Side-chain replacements in a minibinder for an acetyltransferase

The target is ribosomal protein S18-alanine N-acetyltransferase from Peptoniphilus.

Target sequence: MNGEFRIRKARTEDVDAIFKIEESSFDDAWSKKLITSVLENEFAHNYVAENEKLDLVGYIFISEILGDVSVDNIAVDKNYRGIGISKLLMDKLIDLYGNNPITLEVRTDNIEAVNLYKRYGFAESGLRKDYYGLGIDAIIMWRR

Starting binder: MEREEERRIILSLFREVKSGEVDDEDEIEEVKKIVQEMLKKALKRYPSSPLRAIYEELGKGRSTPDTLYFALRILRIYFV

The predicted pose of the binder on its target:
């Protein structure tokens, strides 16, 4: 009853709110059709962060396939960054899957995200050139 | 050709599915065929992996963006 923000399971009616954050956060944003499809997929275990007014301010898309876990997408509304919402989302991930191997990809120039993931026990495992487009490389990270 | 060519195909298709460029039924089916061949190749090398679950799901006859996305996501692990 008393936190400013809370985490809940994503629902199909969240698609428009998720897409709004997604489109404003990424040059290569997921389409609304993909978001809708993933929200209904049995491998997907997705969560949203809400403020007191039930406005959606962040999300994490997690897939689990036979014990292999990945963070497929994570974002926080730019007006709500720097106040711990990404920590709430990552805490949820670890609460659910802290005993599974977890992987993610992150742009090499996203130093804040890399540092956040390292604090959660992720280690750099590989570099992938041009992963997000020409000259836009990714670091593959694993938490074991 | 080279593994580099397969890598480029996987990355390109992944971006196209993610962005919604692969949208209509004919486009989804074309991508599905390419992904199925790549999964068969990966399964020969890694037969006891999550790839089989995705391959079976893709083979159930309905092609949707999420199934292609997860298949391409896993193929990136094995080929990229």
């Amino acid at each position: 009853m008393n936190g400013e923000f809370r985490i809940r399971k994503a629902r199909t009616e969240d698609v428009d709110a998720i897409f709004k954050i997604e489109e404003s956060s990424f040059d290569d944003a997921w389409s609304k059709k993909l978001i809708t499809s993933v929200l209904e997929n049995e491998f997907a275990h997705n969560y949203v962060a809400e403020n007191e007014k039930l406005d959606l301010v962040g999300y994490i898309f997690i897939s689990e396939i036979l014990g292999d876990v990945s963070v497929d997408n994570i974002a926080v509304d730019k007006n709500y960054r720097g106040i711990g919402i990404s920590k709430l989302l990552m805490d949820k991930l670890i609460d659910l899957y802290g005993n599974n191997p977890i992987t993610l990809e992150v742009r090499t120039d996203n130093i804040e995200a890399v540092n956040l993931y390292k604090r959660y026990g992720f280690a750099e495992s590989g570099l992938r050139k041009d992963y997000y487009g020409l000259g836009i490389d990714a670091i593959i990270m694993w938490r074991r | 050709m080279e593994r580099e060519e397969e890598r480029r195909i996987i990355l390109s298709l992944f971006r196209e599915v993610k962005s919604g460029e692969v949208d209509d039924e004919d486009e989804i089916e074309e991508v599905k065929k390419i992904v199925q061949e790549m999964l068969k190749k990966a399964l020969k090398r890694y037969p006891s992996s999550p790839l089989r679950a995705i391959y079976e799901e893709l083979g159930k006859g309905r092609s949707t963006p999420d199934t292609l996305y997860f298949a391409l996501r896993i193929l990136r692990i094995y080929f990229v």

Every structure and binding effect described here is computed, not measured.

Problem 1. In binder helix 4, D66 lies against target S37, V38 and N41, hydrogen-bonding to S37 and N41; T67 has no steady contact. What is D66->A/T67->I predicted to do to affinity?

Solution. Raise it greatly. A66 keeps the packing and a backbone bond to S37, while binder I67, E57 and F70 gain contact with target F43. Burying that aromatic ring probably helps, though neither replacement is tested alone. This becomes the template, the running best on which rounds build.

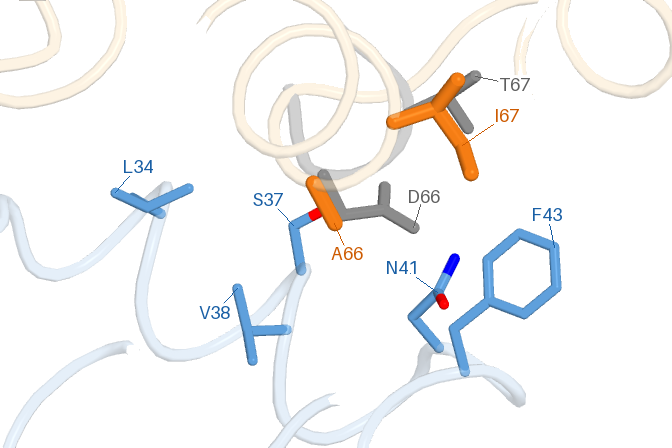
D66->A/T67->I near target S37, N41 and F43, with old side chains gray, new ones orange and target residues blue. The close-ups each come from a single predicted structure, whose polar contacts are dashed; only those that persist from model to model count as bonds in the text.

Problem 2. Binder A53, in helix 3, touches target L66; terminal V80 grazes target R128. What is the expected affinity change for A53->L/V80->D?

Solution. None to speak of, so the template stays. L53 reaches target F43 and D80 salt-bridges R128, perhaps offset by lost packing against target K33 and D68.

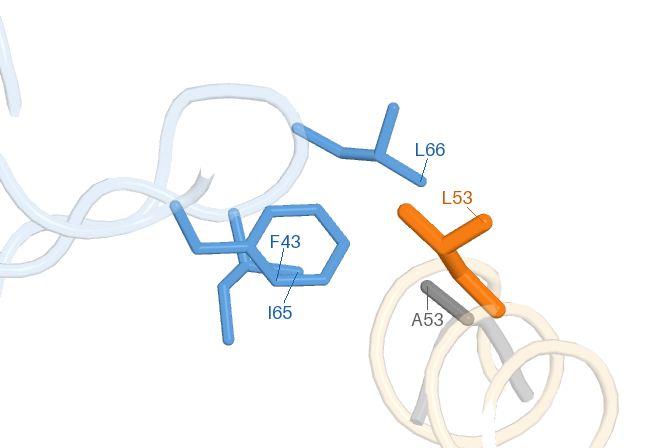
A53->L near target F43, I65 and L66.

Problem 3. Binder K18, in helix 1, salt-bridges target D28. In helix 4, F70 touches target V38, N41, F43 and S63, and R73 pairs with target D72 and E105. Assume K18->L/F70->Y/R73->Q is introduced. Is binding predicted to drop?

Solution. Yes, sharply. L18 still packs and Q73 hydrogen-bonds to target S70 and D72, but all three salt bridges vanish. These acidic sites probably need positive partners.

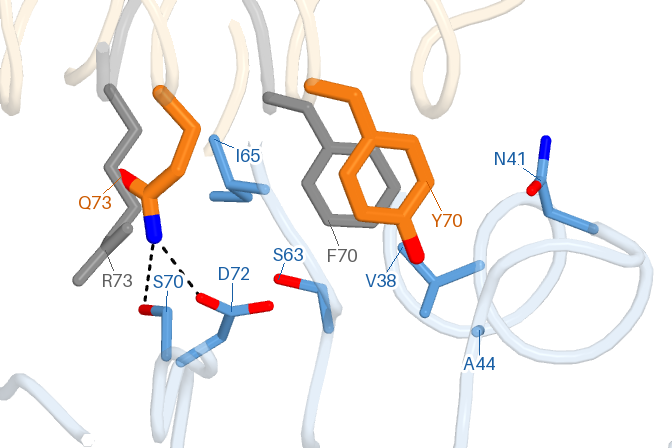
F70->Y/R73->Q near target S63, S70 and D72.

Problem 4. Binder I54, in helix 3, rests on target F43 and I65, and A66 on target S37, V38 and N41. What does I54->T/A66->V do to predicted affinity?

Solution. It falls steeply, and no reliable pose emerges. Threonine may weaken a hydrophobic contact, or branched valine may crowd alanine's site.

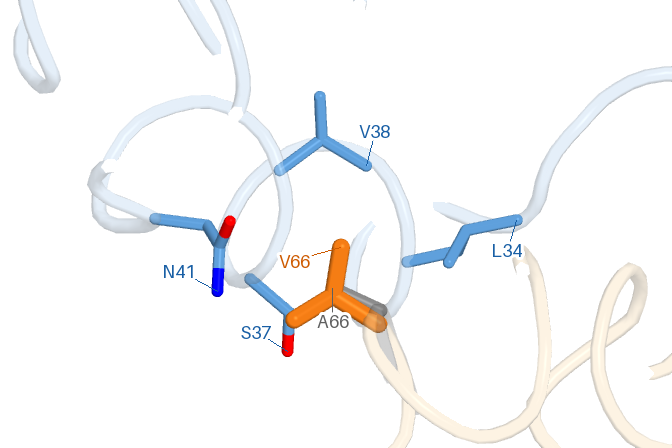
A66->V near target S37, V38 and N41.

Problem 5. Binder A66 sits against target S37, V38 and N41, and R76, in helix 4, against target Y131. What affinity change is expected for A66->F/R76->M?

Solution. A large decrease. F66 adds target A44 and M76 adds target R128, but packing on target K33, L66 and D68 disappears. The bulky ring may shift the binder.

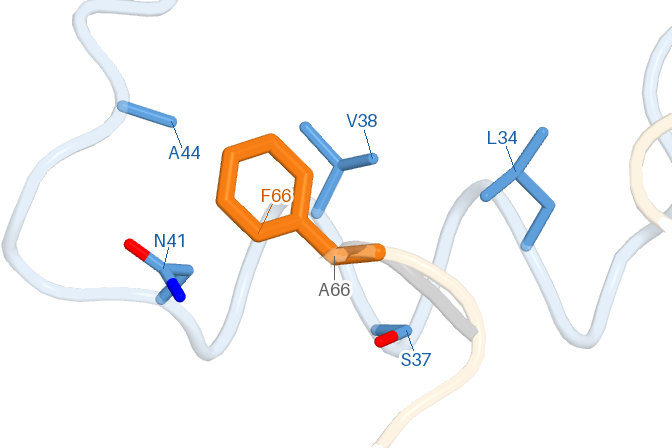
A66->F near target V38, N41 and A44.

Problem 6. Binder I54 and E57, in helix 3, share target F43; R76 touches target Y131. With I54->F/E57->I/R76->L, is binding predicted to drop?

Solution. Yes, severely, leaving no trustworthy pose. Crowding around F43 is possible, but the three effects cannot be separated.

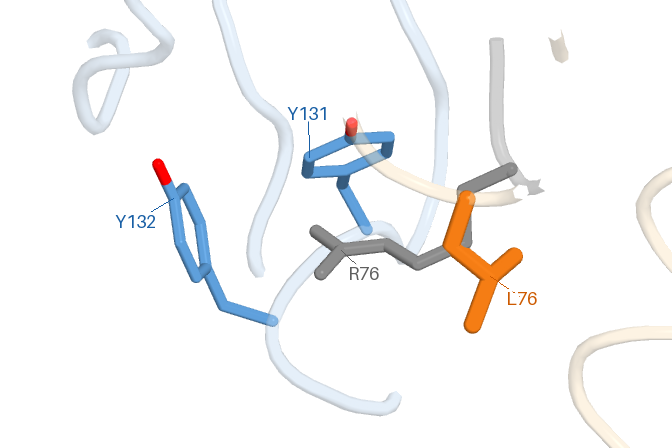
R76->L laid onto the template's pose, near target Y131 and Y132.

Problem 7. Binder F70 touches target V38, N41, F43 and S63; R73 bonds to target S70, D72 and E105; R76 meets target Y131. What does F70->Y/R73->K/R76->L do to modelled affinity?

Solution. It rises, and all three enter the template. Y70 keeps F43 and S63, K73 preserves arginine's bonds, and L76 keeps Y131 while adding a backbone hydrogen bond to target R128. Retaining positive charges plausibly distinguishes this from round 3, which also contains Y70.

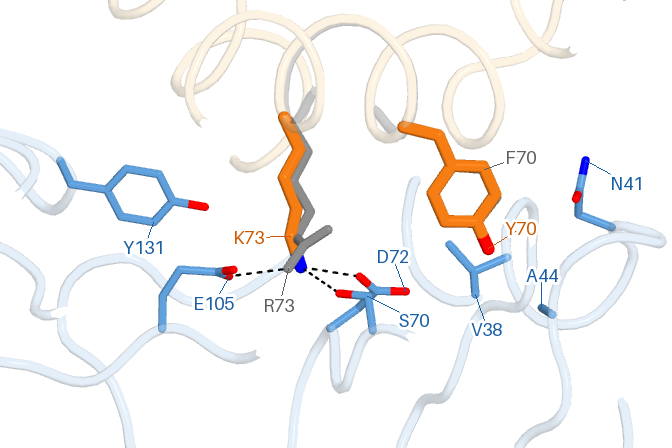
F70->Y/R73->K near target S70, D72 and E105.

Problem 8. Binder R7, in helix 1, bonds to the backbone of target K129; I67 and Y70 cover target F43. What is the expected affinity change for R7->E/I67->T/Y70->N?

Solution. A large decrease. E7 salt-bridges target R128, but T67 and N70 hardly reach the target. Small polar groups probably cover F43 poorly.

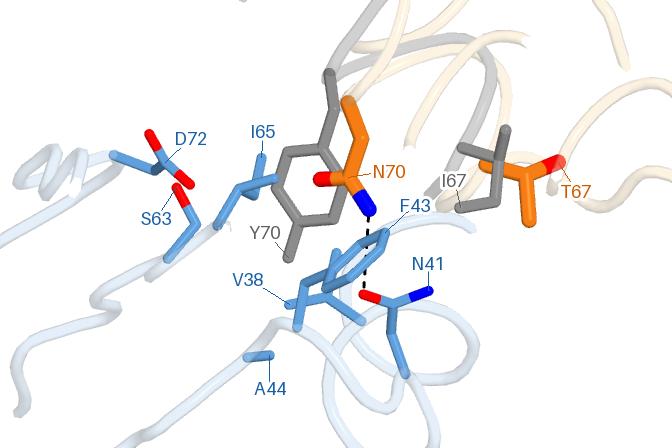
I67->T/Y70->N near target N41, F43 and S63.

Problem 9. Binder P50, in helix 3, skims target I65 and D68; Y70 contacts target F43 and S63. Given P50->D/Y70->Q, is binding predicted to drop?

Solution. Yes. Q70 trades aromatic packing for a hydrogen bond to target D72, and D50 sits near the like-charged D68. Either could account for the loss.

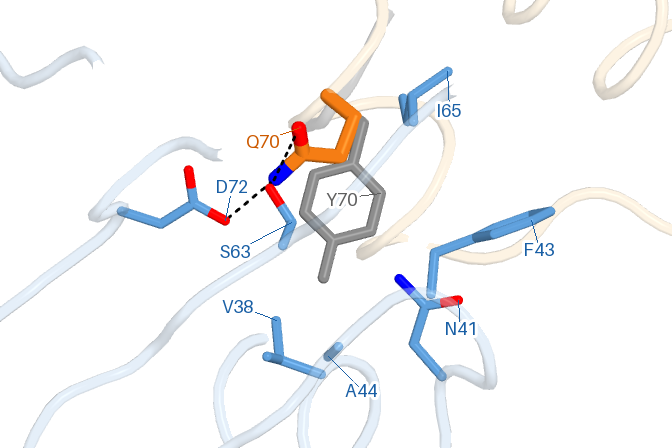
Y70->Q near target F43, S63 and D72.

Problem 10. Binder loop residue D23 salt-bridges target K33; A53 touches target L66. What does D23->S/A53->S do to predicted affinity?

Solution. Very little, and the template stands. S23 hydrogen-bonds to K33 and S53 still meets L66, so serine seems an adequate substitute at both sites.

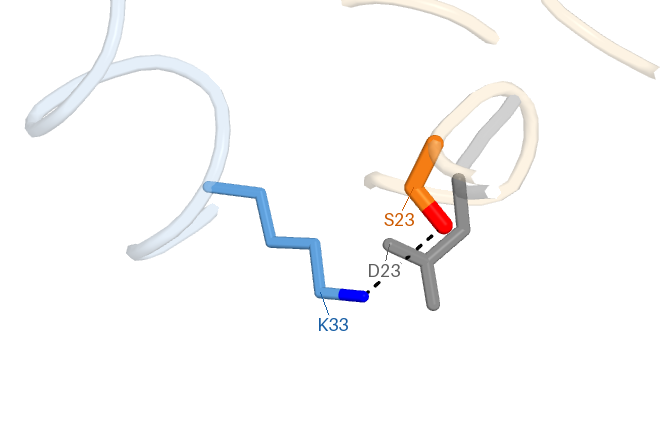
D23->S near target K33.

Problem 11. Binder K18 engages target D28, W30, S31 and L34; V80 leans on target R128. What affinity change is expected for K18->Q/V80->L?

Solution. A large decrease. The binder docks differently, with Q18 at target R128 and W142, and L80 at target L66. Lysine may anchor the original orientation.

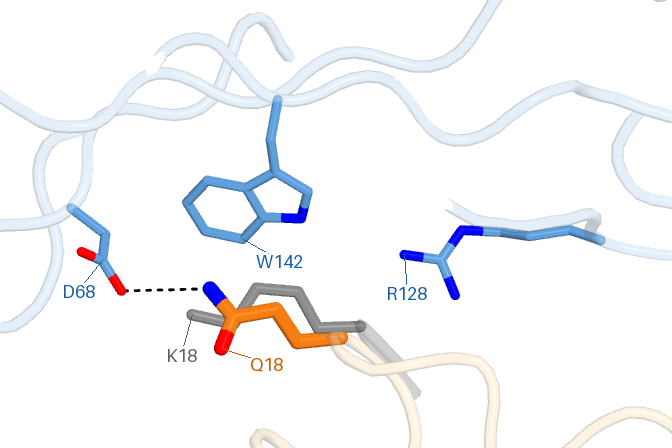
K18->Q near target R128 and W142, with the template laid onto the variant's pose.

Problem 12. Binder P50 brushes target I65 and D68; Y69, in helix 4, lies against target W30, L34 and D72. Assume P50->D/Y69->E. Is binding predicted to drop?

Solution. Yes, greatly, with no dependable pose. Both new acids would face target acids and an aromatic contact would go, suggesting repulsion plus lost packing.

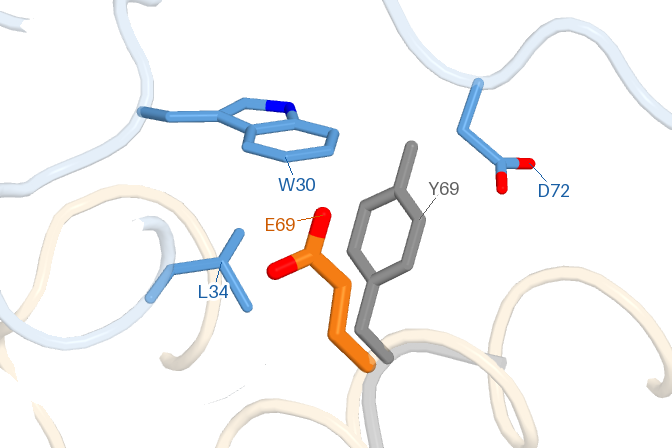
Y69->E laid onto the template's pose, near target W30, L34 and D72.

Problem 13. Binder R15, in helix 1, bonds to target D130's backbone, K18 pairs with target D28, and loop residue G20 grazes target S31. What does R15->H/K18->M/G20->R do to computed affinity?

Solution. It falls sharply. In an altered pose, H15 lacks steady contact, while M18 and R20 lie by target R128. Again, losing K18 is a plausible cause.

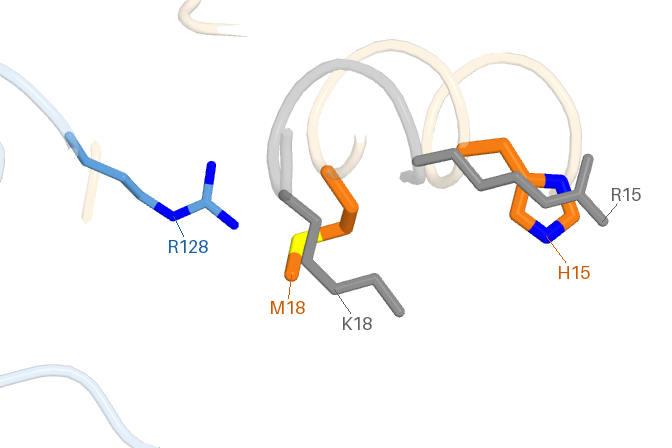
R15->H/K18->M with target R128, the template laid onto the variant's pose.

Problem 14. Binder K18 salt-bridges target D28, and K73 target D72 and E105. What is the expected affinity change for K18->V/K73->E?

Solution. A large decrease, with no credible pose. Valine cannot pair with D28, and glutamate probably repels the other two acids.

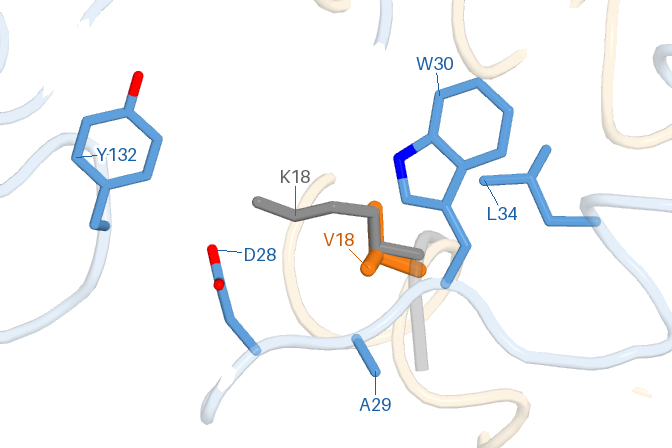
K18->V laid onto the template's pose, near target D28, W30 and L34.

Problem 15. Binder D23 pairs with target K33, A66 fits against target S37, V38 and N41, and L76 meets target R128 and Y131. With D23->E/A66->N/L76->W, is binding predicted to drop?

Solution. Yes, steeply, and the pose is uncertain. Every side chain grows, so crowding is plausible, particularly at 66 given rounds 4 and 5.

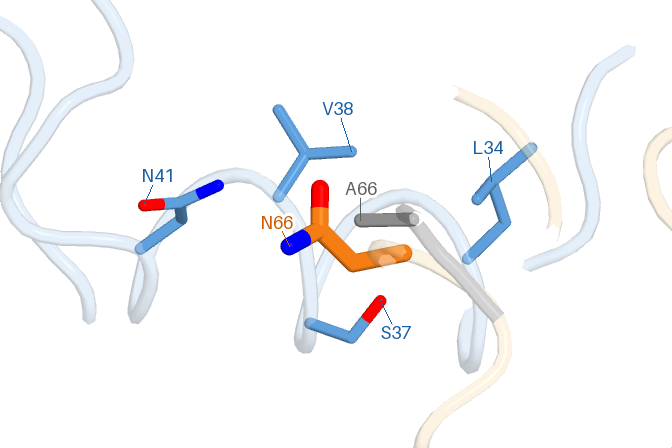
A66->N near target S37, V38 and N41.

Problem 16. Binder loop residue S49 skims target L66; V80 rests on target R128. What does S49->W/V80->D do to predicted affinity?

Solution. It stays about level, so neither is kept. W49 scarcely reaches L66. D80 salt-bridges R128, perhaps gaining little because water competes for both charges.

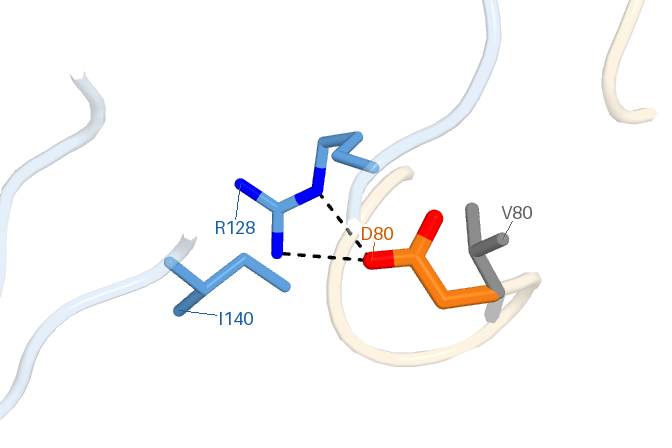
V80->D near target R128 and I140.

Problem 17. Binder S19, in helix 1, grazes target A29 and S31; loop residue T64 brushes target S37 and N41. What affinity change is expected for S19->K/T64->E?

Solution. An increase, and both join the template. The new side chains remain peripheral, so their contacts do not explain it. Binder G20 gains a backbone bond to S31 and P50 settles against target I65, suggesting an indirect effect.

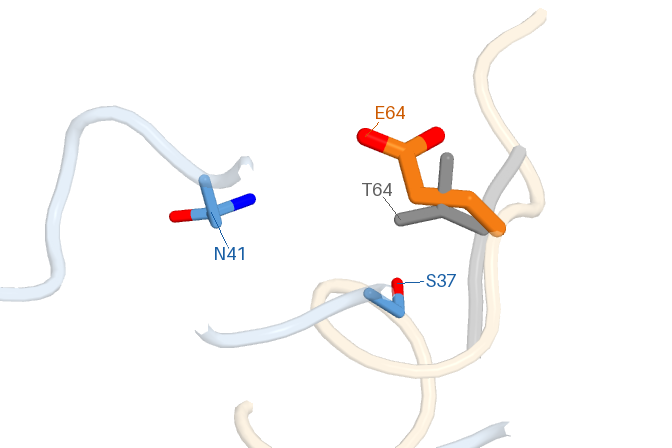
T64->E near target S37 and N41.

Problem 18. Binder A53 touches target L66; V80 now lacks a steady partner. Assume A53->L/V80->D on this template. Is binding predicted to drop?

Solution. No, it is predicted to stay about level, and neither is kept. L53 reaches target F43 and D80 pairs with target R128, but binder E57 leaves F43 and L76 loses its bond to R128, possibly an even trade.

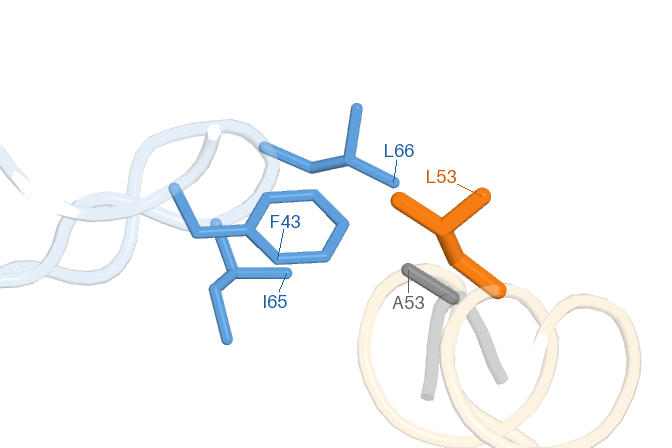
A53->L near target F43, I65 and L66.

The best design is that of round 17, predicted to bind far better than the start and carrying S19->K/T64->E/D66->A/T67->I/F70->Y/R73->K/R76->L.

Final binder: MEREEERRIILSLFREVKKGEVDDEDEIEEVKKIVQEMLKKALKRYPSSPLRAIYEELGKGRSEPAILYYALKILLIYFV

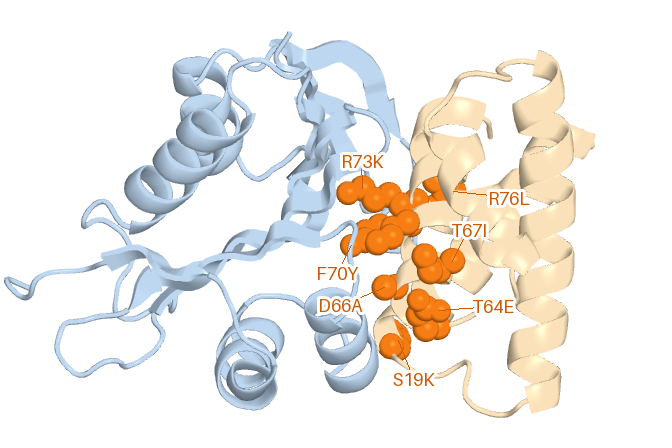
The final complex, target pale blue and binder pale orange, with changed side chains as orange spheres.

The predictions favor an interface carried by binder helix 4, with support from helices 1 and 3, although replacements are always grouped and individual roles are inferred. They favor positive side chains at binder 18, facing target D28, and at 73, facing target D72 and E105. Hydrophobic or aromatic groups suit binder 54, 67 and 70 around target F43, 69 against target W30 and L34, and 76 against target Y131. Small alanine suits binder 66, and K19 with E64 helps at the rim.

The predictions disfavor removing the positive charges at binder 18 and 73, enlarging 66, placing acids at 50, 69 or 73, and putting small polar groups around target F43. An extra salt bridge from binder 80 brings no predicted gain in the combinations tried.